# Side-chain changes in a minibinder against ribosomal protein uL18

An exposed phenylalanine sits on the strands of bacterial uL18, a protein of the large ribosomal subunit, with polar and positively charged side chains nearby. A helical minibinder of 92 residues is modelled against this surface.

Target: MEKKLNKKENRQRRAGRVRSRILGTAQRPRLSVFRSNRAIFLQLIDDQRGQTLVAASDAKMKGKNKMQRAQMVGAELAKLAQAKKIKQVVFDRGGYRFHGRVKAAAEGARQGGLVF

Starting binder: SELEDELFRRAKEVMKELNEGNLRDLARPAKEIAEEYLAGKLWLDEAKREGRALAKLFLILYLDPDDPRIPATSERFAEAFVEVMEEFRRRQ

Predicted structure:
């Protein structure tokens, strides 16, 4: 049992995707996306310094559907980024597919002026 | 799920600055990061870094962004997050 688990574990670790490590800098931060059942959360991360530069969420928004709110959060993130003179980002969809609210947030961020 | 519930409980223990609703909202993406680690799609250090960033996100959104508790609280969550992930990995 123990030997089989260690062997399987090592194989899975070696098969892990290297490209899944998307990293941002202060000049080109990482746009990171997370979801809960009721909200979407965005941040721009400088991975070199371990700092979140800006953050935005639709958790307090009311009266619109989740897709519209996701687009609005993307646009809000772009506005916050502009205030810090950030234009270029690296998009990191994480484990989410580029679909639904994740796609809407990315489109909103692009419409708000972020380049990626 | 049992993983999400455990992450919620551990987050509640170490992130006293957030209310239960915020902690529930945090627990879902934390579970998703942990699931990628458990599936072998992330290294442990990558998953820990993402967990720390997740905690910082919520603390920045709900506290003063300059709140001096943010670095220590986010690290406490990152440590608890690793503990939960390793516990569930050994159950596999």
């Amino acid at each position: 049992m123990e030997k089989k688990l260690n062997k399987k574990e090592n194989r899975q670790r070696r098969a892990g995707r290297v490209r899944s490590r998307i990293l941002g800098t202060a000049q080109r931060p990482r746009l990171s996306v997370f979801r809960s059942n009721r909200a979407i959360f965005l941040q721009l991360i400088d991975d070199q310094r371990g700092q979140t530069l800006v953050a935005a969420s639709d958790a307090k928004m009311k009266g619109k559907n989740k897709m519209q709110r996701a687009q609005m959060v993307g646009a809000e993130l772009a506005k916050l980024a502009q205030a810090k003179k950030i234009k270029q980002v690296v998009f990191d969809r994480g484990g989410y597919r580029f679909h639904g609210r994740v796609k809407a947030a990315a489109e909103g961020a692009r419409q708000g002026g972020l380049v990626f | 799920s049992e993983l999400e519930d455990e992450l919620f409980r551990r987050a509640k223990e170490v992130m006293k600055e957030l209310n239960e609703g915020n902690l529930r909202d945090l627990a879902r993406p934390a579970k998703e990061i942990a699931e990628e680690y458990l599936a072998g799609k992330l290294w442990l250090d990558e998953a820990k870094r993402e967990g720390r960033a997740l905690a910082k996100l919520f603390l920045i959104l709900y506290l003063d962004p300059d709140d001096p508790r943010i670095p220590a609280t986010s690290e406490r969550f990152a440590e608890a997050f690793v503990e939960v992930m390793e516990e569930f990995r050994r159950r596999q």

Every structure and every effect on binding described here comes from computational prediction, not measurement. Each variant is compared with the reference, the best design so far, which is initially the starting binder.

## Helices 2 and 3 against the strands

Change: L57F. Predicted effect on the binder's hold on the target: far looser. Leu57, in binder helix 3, rests against target Phe41 and Gln43, and with phenylalanine there the binder has no reliable placement. Both side chains are hydrophobic, so shape probably matters, and the rigid ring may not fit.

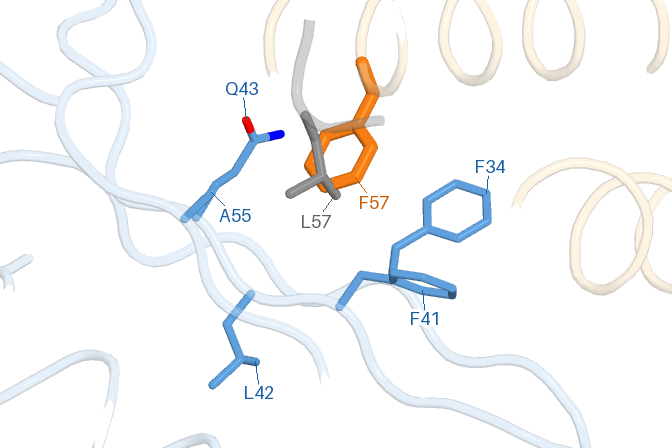
L57F, with the old side chain gray, the new one orange, and target residues including Phe41 and Gln43 blue. The close-ups each come from a single predicted structure, whose polar contacts are dashed; the description keeps to bonds found in a majority of the models.

Assuming the binder acquires I60L and Q92V, the complex is expected to be much less stable. Binder Ile60 lies against target Thr52, while the terminal Gln92 has no steady partner. Moving the branch point at position 60 may spoil the fit, but neither change is tested alone.

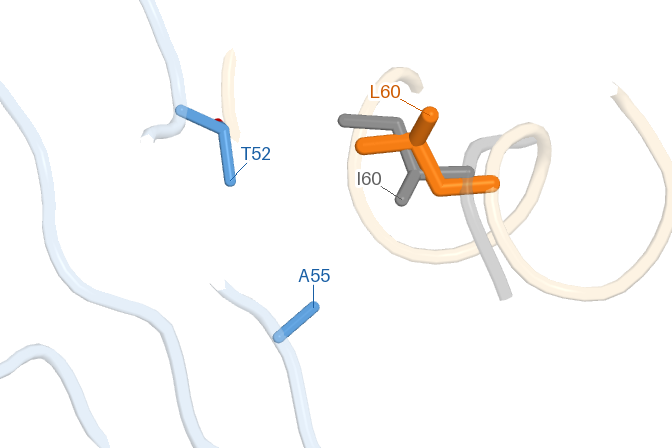
I60L, overlaid on the reference pose, beside target Thr52 and Ala55.

As a result of D25N, R28H and K56L, predicted affinity increases. In binder helix 2, Asn25 loses the aspartate's hydrogen bond to target Ser36 and salt bridge to Arg38, and His28 loses the arginine's hydrogen bond to target Asn37. Binder position 56 trades a hydrogen bond to the backbone of target Gly50 for packing against Thr52. These mostly lost contacts do not readily explain the gain. All three changes enter the reference.

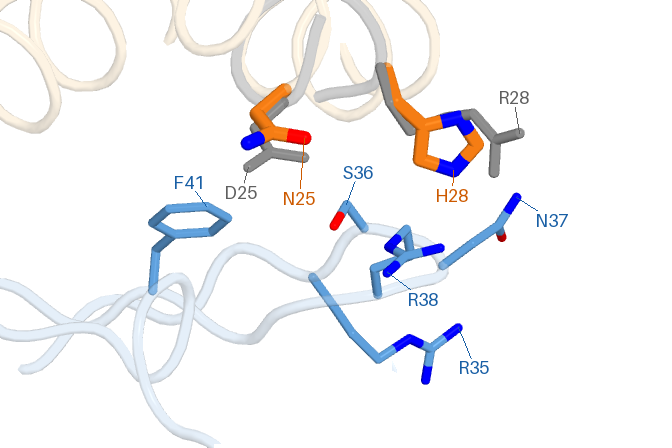
D25N and R28H near target Ser36, Asn37, Arg38 and Phe41.

Following K41D and Y62R, the binder is predicted to bind much more weakly. Binder Lys41, in a loop, only grazes target Gly16 and Val18, while binder Tyr62 leans on target Lys60. An arginine beside that lysine could be repelled, though the loop change may also contribute.

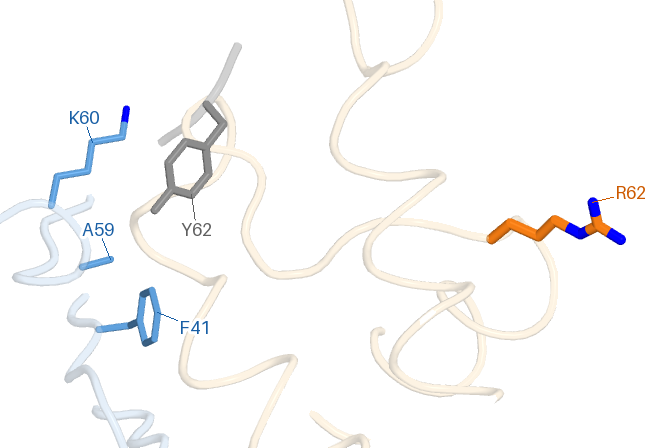
Y62R, overlaid on the reference pose, with target Phe41, Ala59 and Lys60.

Variant N25D, modelled against the target, shows a gain in affinity. Where asparagine only brushes the surface, the restored aspartate hydrogen-bonds to target Ser36, sits against Phe41 and forms a salt bridge with Arg38. The two side chains are nearly the same size, which points to charge as the cause. The new reference keeps Asp25 alongside His28 and Leu56, showing that a favorable group of changes can hide an unfavorable one.

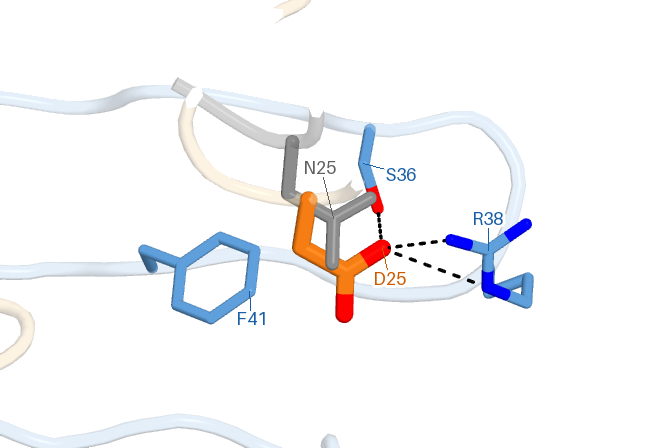
N25D with target Ser36, Arg38 and Phe41.

Changes: D25S, A39S and L56R. Computed effect on the binder's hold: about the same. Binder Ser25 gives up the bonds to target Ser36 and Arg38, and position 39 makes no steady contact either way. Binder Arg56 keeps the leucine's packing against target Gln51 and Thr52, adding hydrogen bonds to Thr52 and the Gly50 backbone. Gains and losses may cancel, and the reference stays.

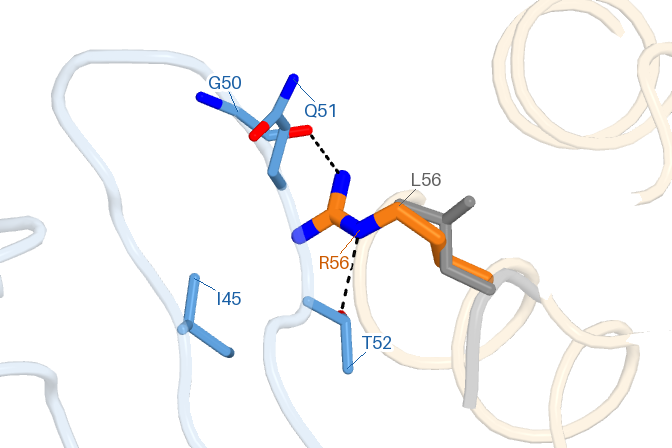
L56R beside target Gly50, Gln51 and Thr52.

With P29D, L57D and R89E, the complex is predicted to be far less stable. Binder Pro29 meets target Phe34, binder Leu57 meets target Phe41, and binder Arg89 has no steady partner. Burying carboxylates against aromatic rings is probably costly, even on a target rich in positive charge.

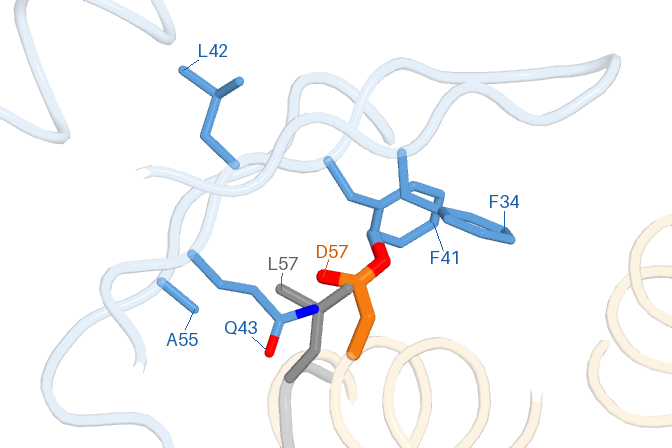
L57D among target Phe34, Phe41, Gln43 and Ala55.

As a result of D25E, E50K and F58Y, computed affinity falls sharply. The first change lengthens the side chain paired with target Arg38, the second reverses the charge that pairs with target Arg30, and the third adds a hydroxyl to a ring touching target Phe41. Charge repulsion is a plausible cause, but the effects cannot be separated.

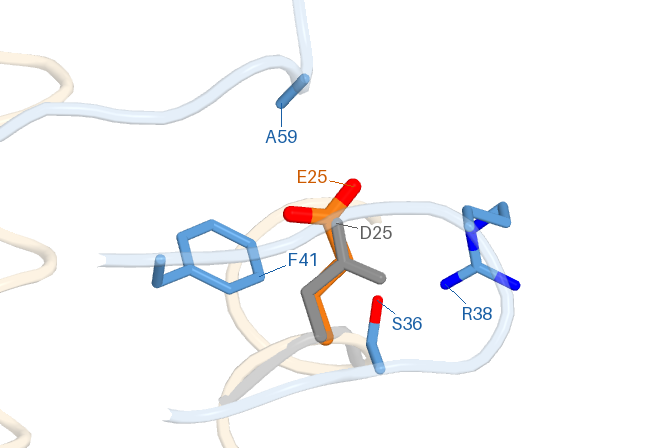
D25E, overlaid on the reference pose, near target Ser36, Arg38 and Phe41.

## The binder's loop and its flanking helices

Following K41Q, E50T and L56V, binding is expected to be much weaker. In the current reference, the backbone of binder Lys41 hydrogen-bonds to target Arg17. Threonine cannot replace binder Glu50 in its salt bridge with target Arg30, and valine has less reach than leucine toward target Gln51 and Thr52. Both are also beta-branched, which may unsettle helix 3.

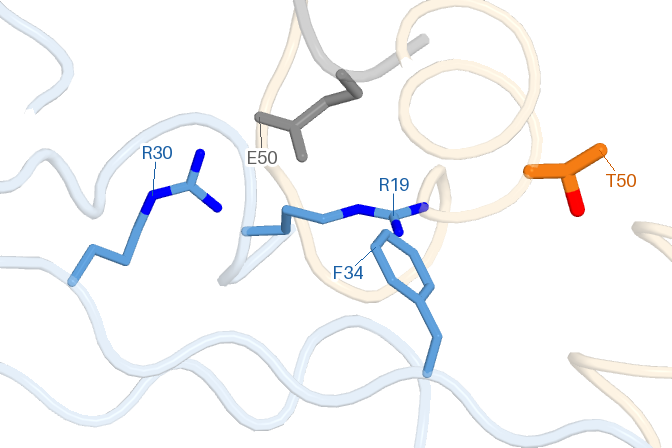
E50T, overlaid on the reference pose, with target Arg19, Arg30 and Phe34.

The variant with P29V, G40I and L57V shows a large predicted loss in affinity. It alters the side chains covering target Phe34 and Phe41, along with a loop glycine that grazes target Arg13. Valine may be too short at binder position 57, or isoleucine may resist a turn that glycine allows.

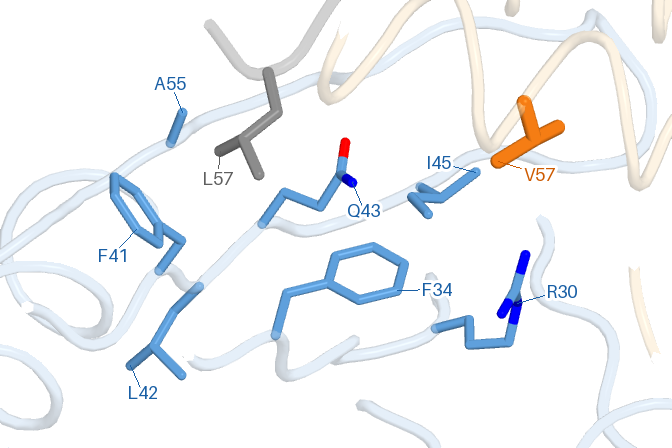
L57V, overlaid on the reference pose, among target Phe34, Phe41, Gln43 and Ala55.

Change: K41G. Predicted effect on the binder's hold: far looser, with no dependable bound arrangement. Binder Lys41 bonds to target Arg17 through its backbone, which glycine also has, so that contact alone does not explain the loss. The lysine may help maintain the shape of the loop.

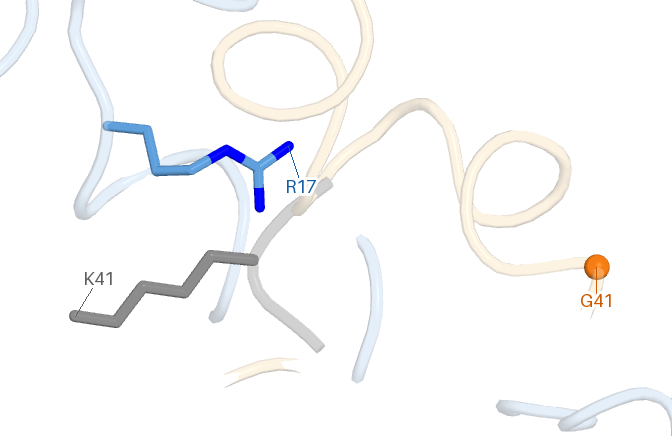
K41G, overlaid on the reference pose, beside target Arg17.

Assuming the binder acquires R24Y, L38Q and L56G, the modelled complex is about as stable as before. Binder positions 24 and 38 have no steady target contact before or after. Gly56 gives up the leucine's packing and only skims target Thr52. Meanwhile, binder Arg49 and Arg52 settle against target Asp47 and Gly50, respectively, which may compensate. The reference is unchanged.

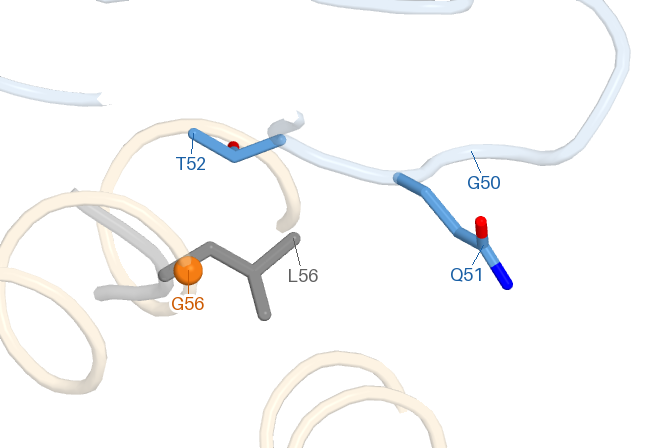
L56G with target Gly50, Gln51 and Thr52.

As a result of K41Y, F58M and R90M, predicted affinity drops steeply. Methionine replaces a binder ring that lies against target Phe41, and tyrosine replaces the loop lysine beside target Arg17. Either could be costly, while binder Arg90 has no steady contact to lose.

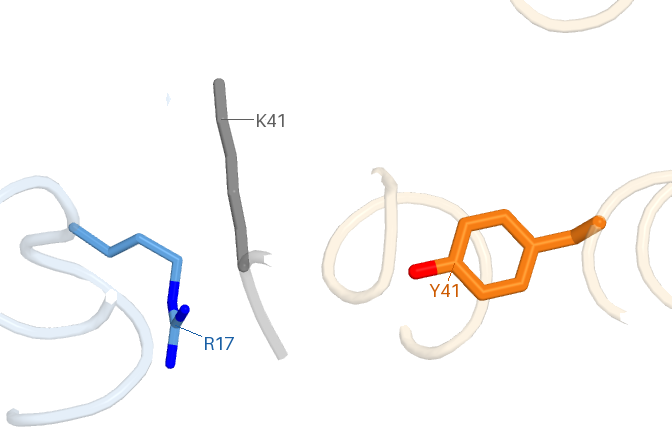
K41Y, overlaid on the reference pose, next to target Arg17.

Following L38W, G40Q and E46S, the binder is computed to bind far more weakly. Binder Glu46 forms a salt bridge with target Arg17 that a short, neutral serine cannot reproduce. Replacing the loop glycine or adding bulk at position 38 could also distort the binder itself.

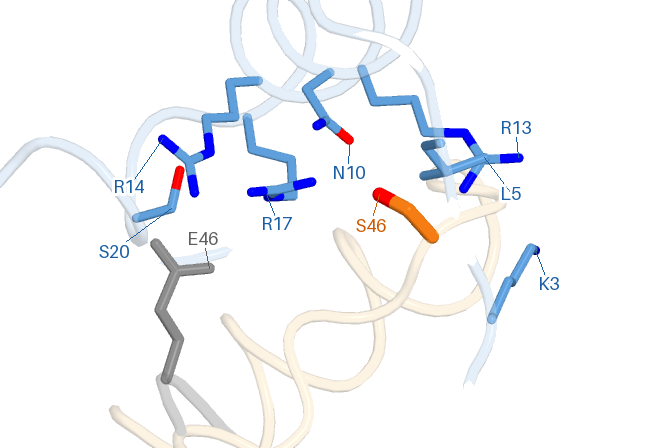
E46S, overlaid on the reference pose, near target Arg13, Arg14 and Arg17.

The variant with D25N, K41A and L42V shows a large loss in modelled affinity. It removes the charge facing target Arg38, a change already seen to be unfavorable. It also alters binder Lys41 and Leu42 beside target Arg17, which may deepen the loss.

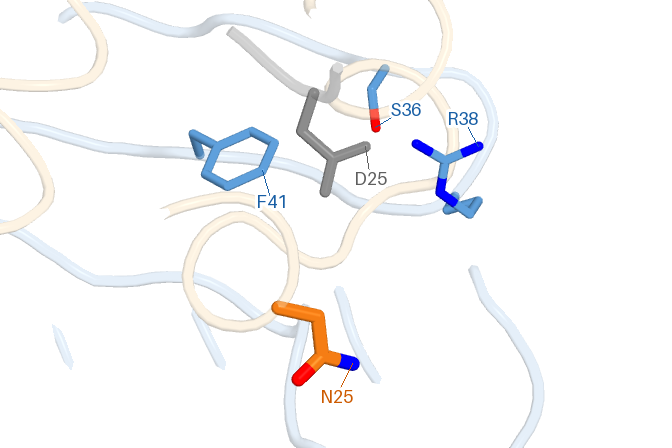
D25N, overlaid on the reference pose, with target Ser36, Arg38 and Phe41.

Changes: K41A and F58W. Expected effect on the binder's hold: much looser. Tryptophan may be too bulky where binder Phe58 meets target Phe41. However, every variant that replaces binder Lys41 fares badly, so the larger ring cannot be singled out.

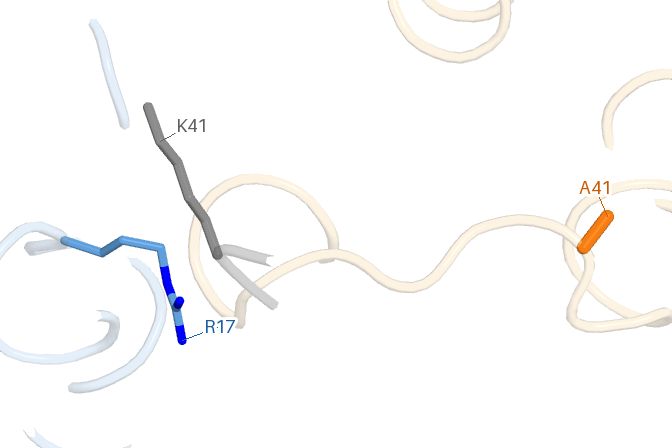
K41A, overlaid on the reference pose, alongside target Arg17.

## The rim of the interface

With G21Q and R89A, the complex is predicted to be more stable. Binder Gly21 scarcely reaches target Arg38, whereas glutamine lies against it. Position 89 has no steady contact in either form, though shedding a positive charge may suit this basic target. The pose also shifts: binder His28, Glu32 and Leu42 gain packing against target Ser36, Tyr96 and Arg21, respectively. Binder Arg49 loses its salt bridge with target Asp47 but escapes the like charge of target Arg30. Neither change can take sole credit, and both are carried forward.

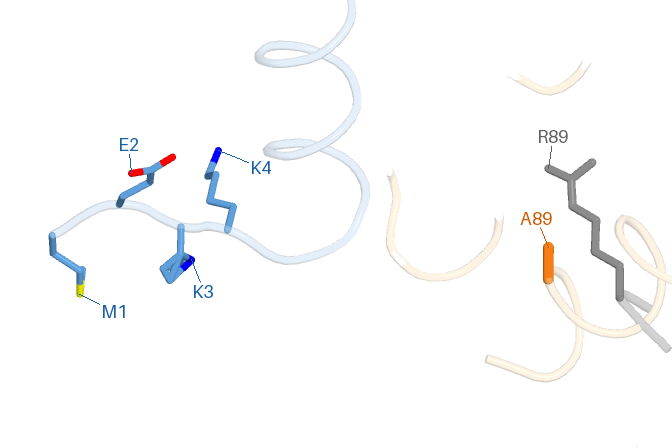
R89A with target Met1, Glu2, Lys3 and Lys4.

## The whole interface

This last variant is the best overall, with far better predicted binding than the starting binder. It carries G21Q, R28H, K56L and R89A.

Final binder: SELEDELFRRAKEVMKELNEQNLRDLAHPAKEIAEEYLAGKLWLDEAKREGRALALLFLILYLDPDDPRIPATSERFAEAFVEVMEEFARRQ

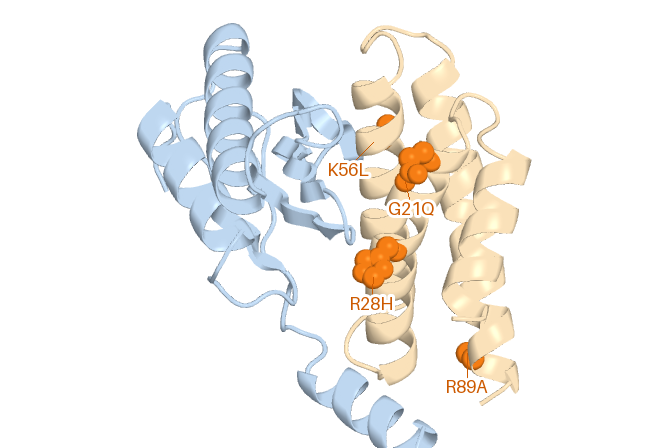
The final complex, with the target pale blue, the binder pale orange and side chains that differ from the start as orange spheres.

The predictions favor a closely fitted hydrophobic center. Binder Pro29, Ile33 and Leu54 cover target Phe34, binder Leu57, Phe58 and Leu61 cover target Phe41, and binder Ile60 meets target Thr52. Of these, only position 57 is tested alone, and leucine is strongly preferred there to phenylalanine.

Around that center, they favor acidic side chains facing the target's arginines. The clearest case is binder Asp25 against target Arg38, with less direct support for binder Glu46 and Glu50. Binder Gln21 with Ala89, and His28 with Leu56, are favored as pairs, although position 56 also accepts arginine or glycine in the combinations tried. The predictions argue against putting charge or extra bulk in the center, placing positive side chains opposite the target's own, and replacing Lys41 in the binder's loop.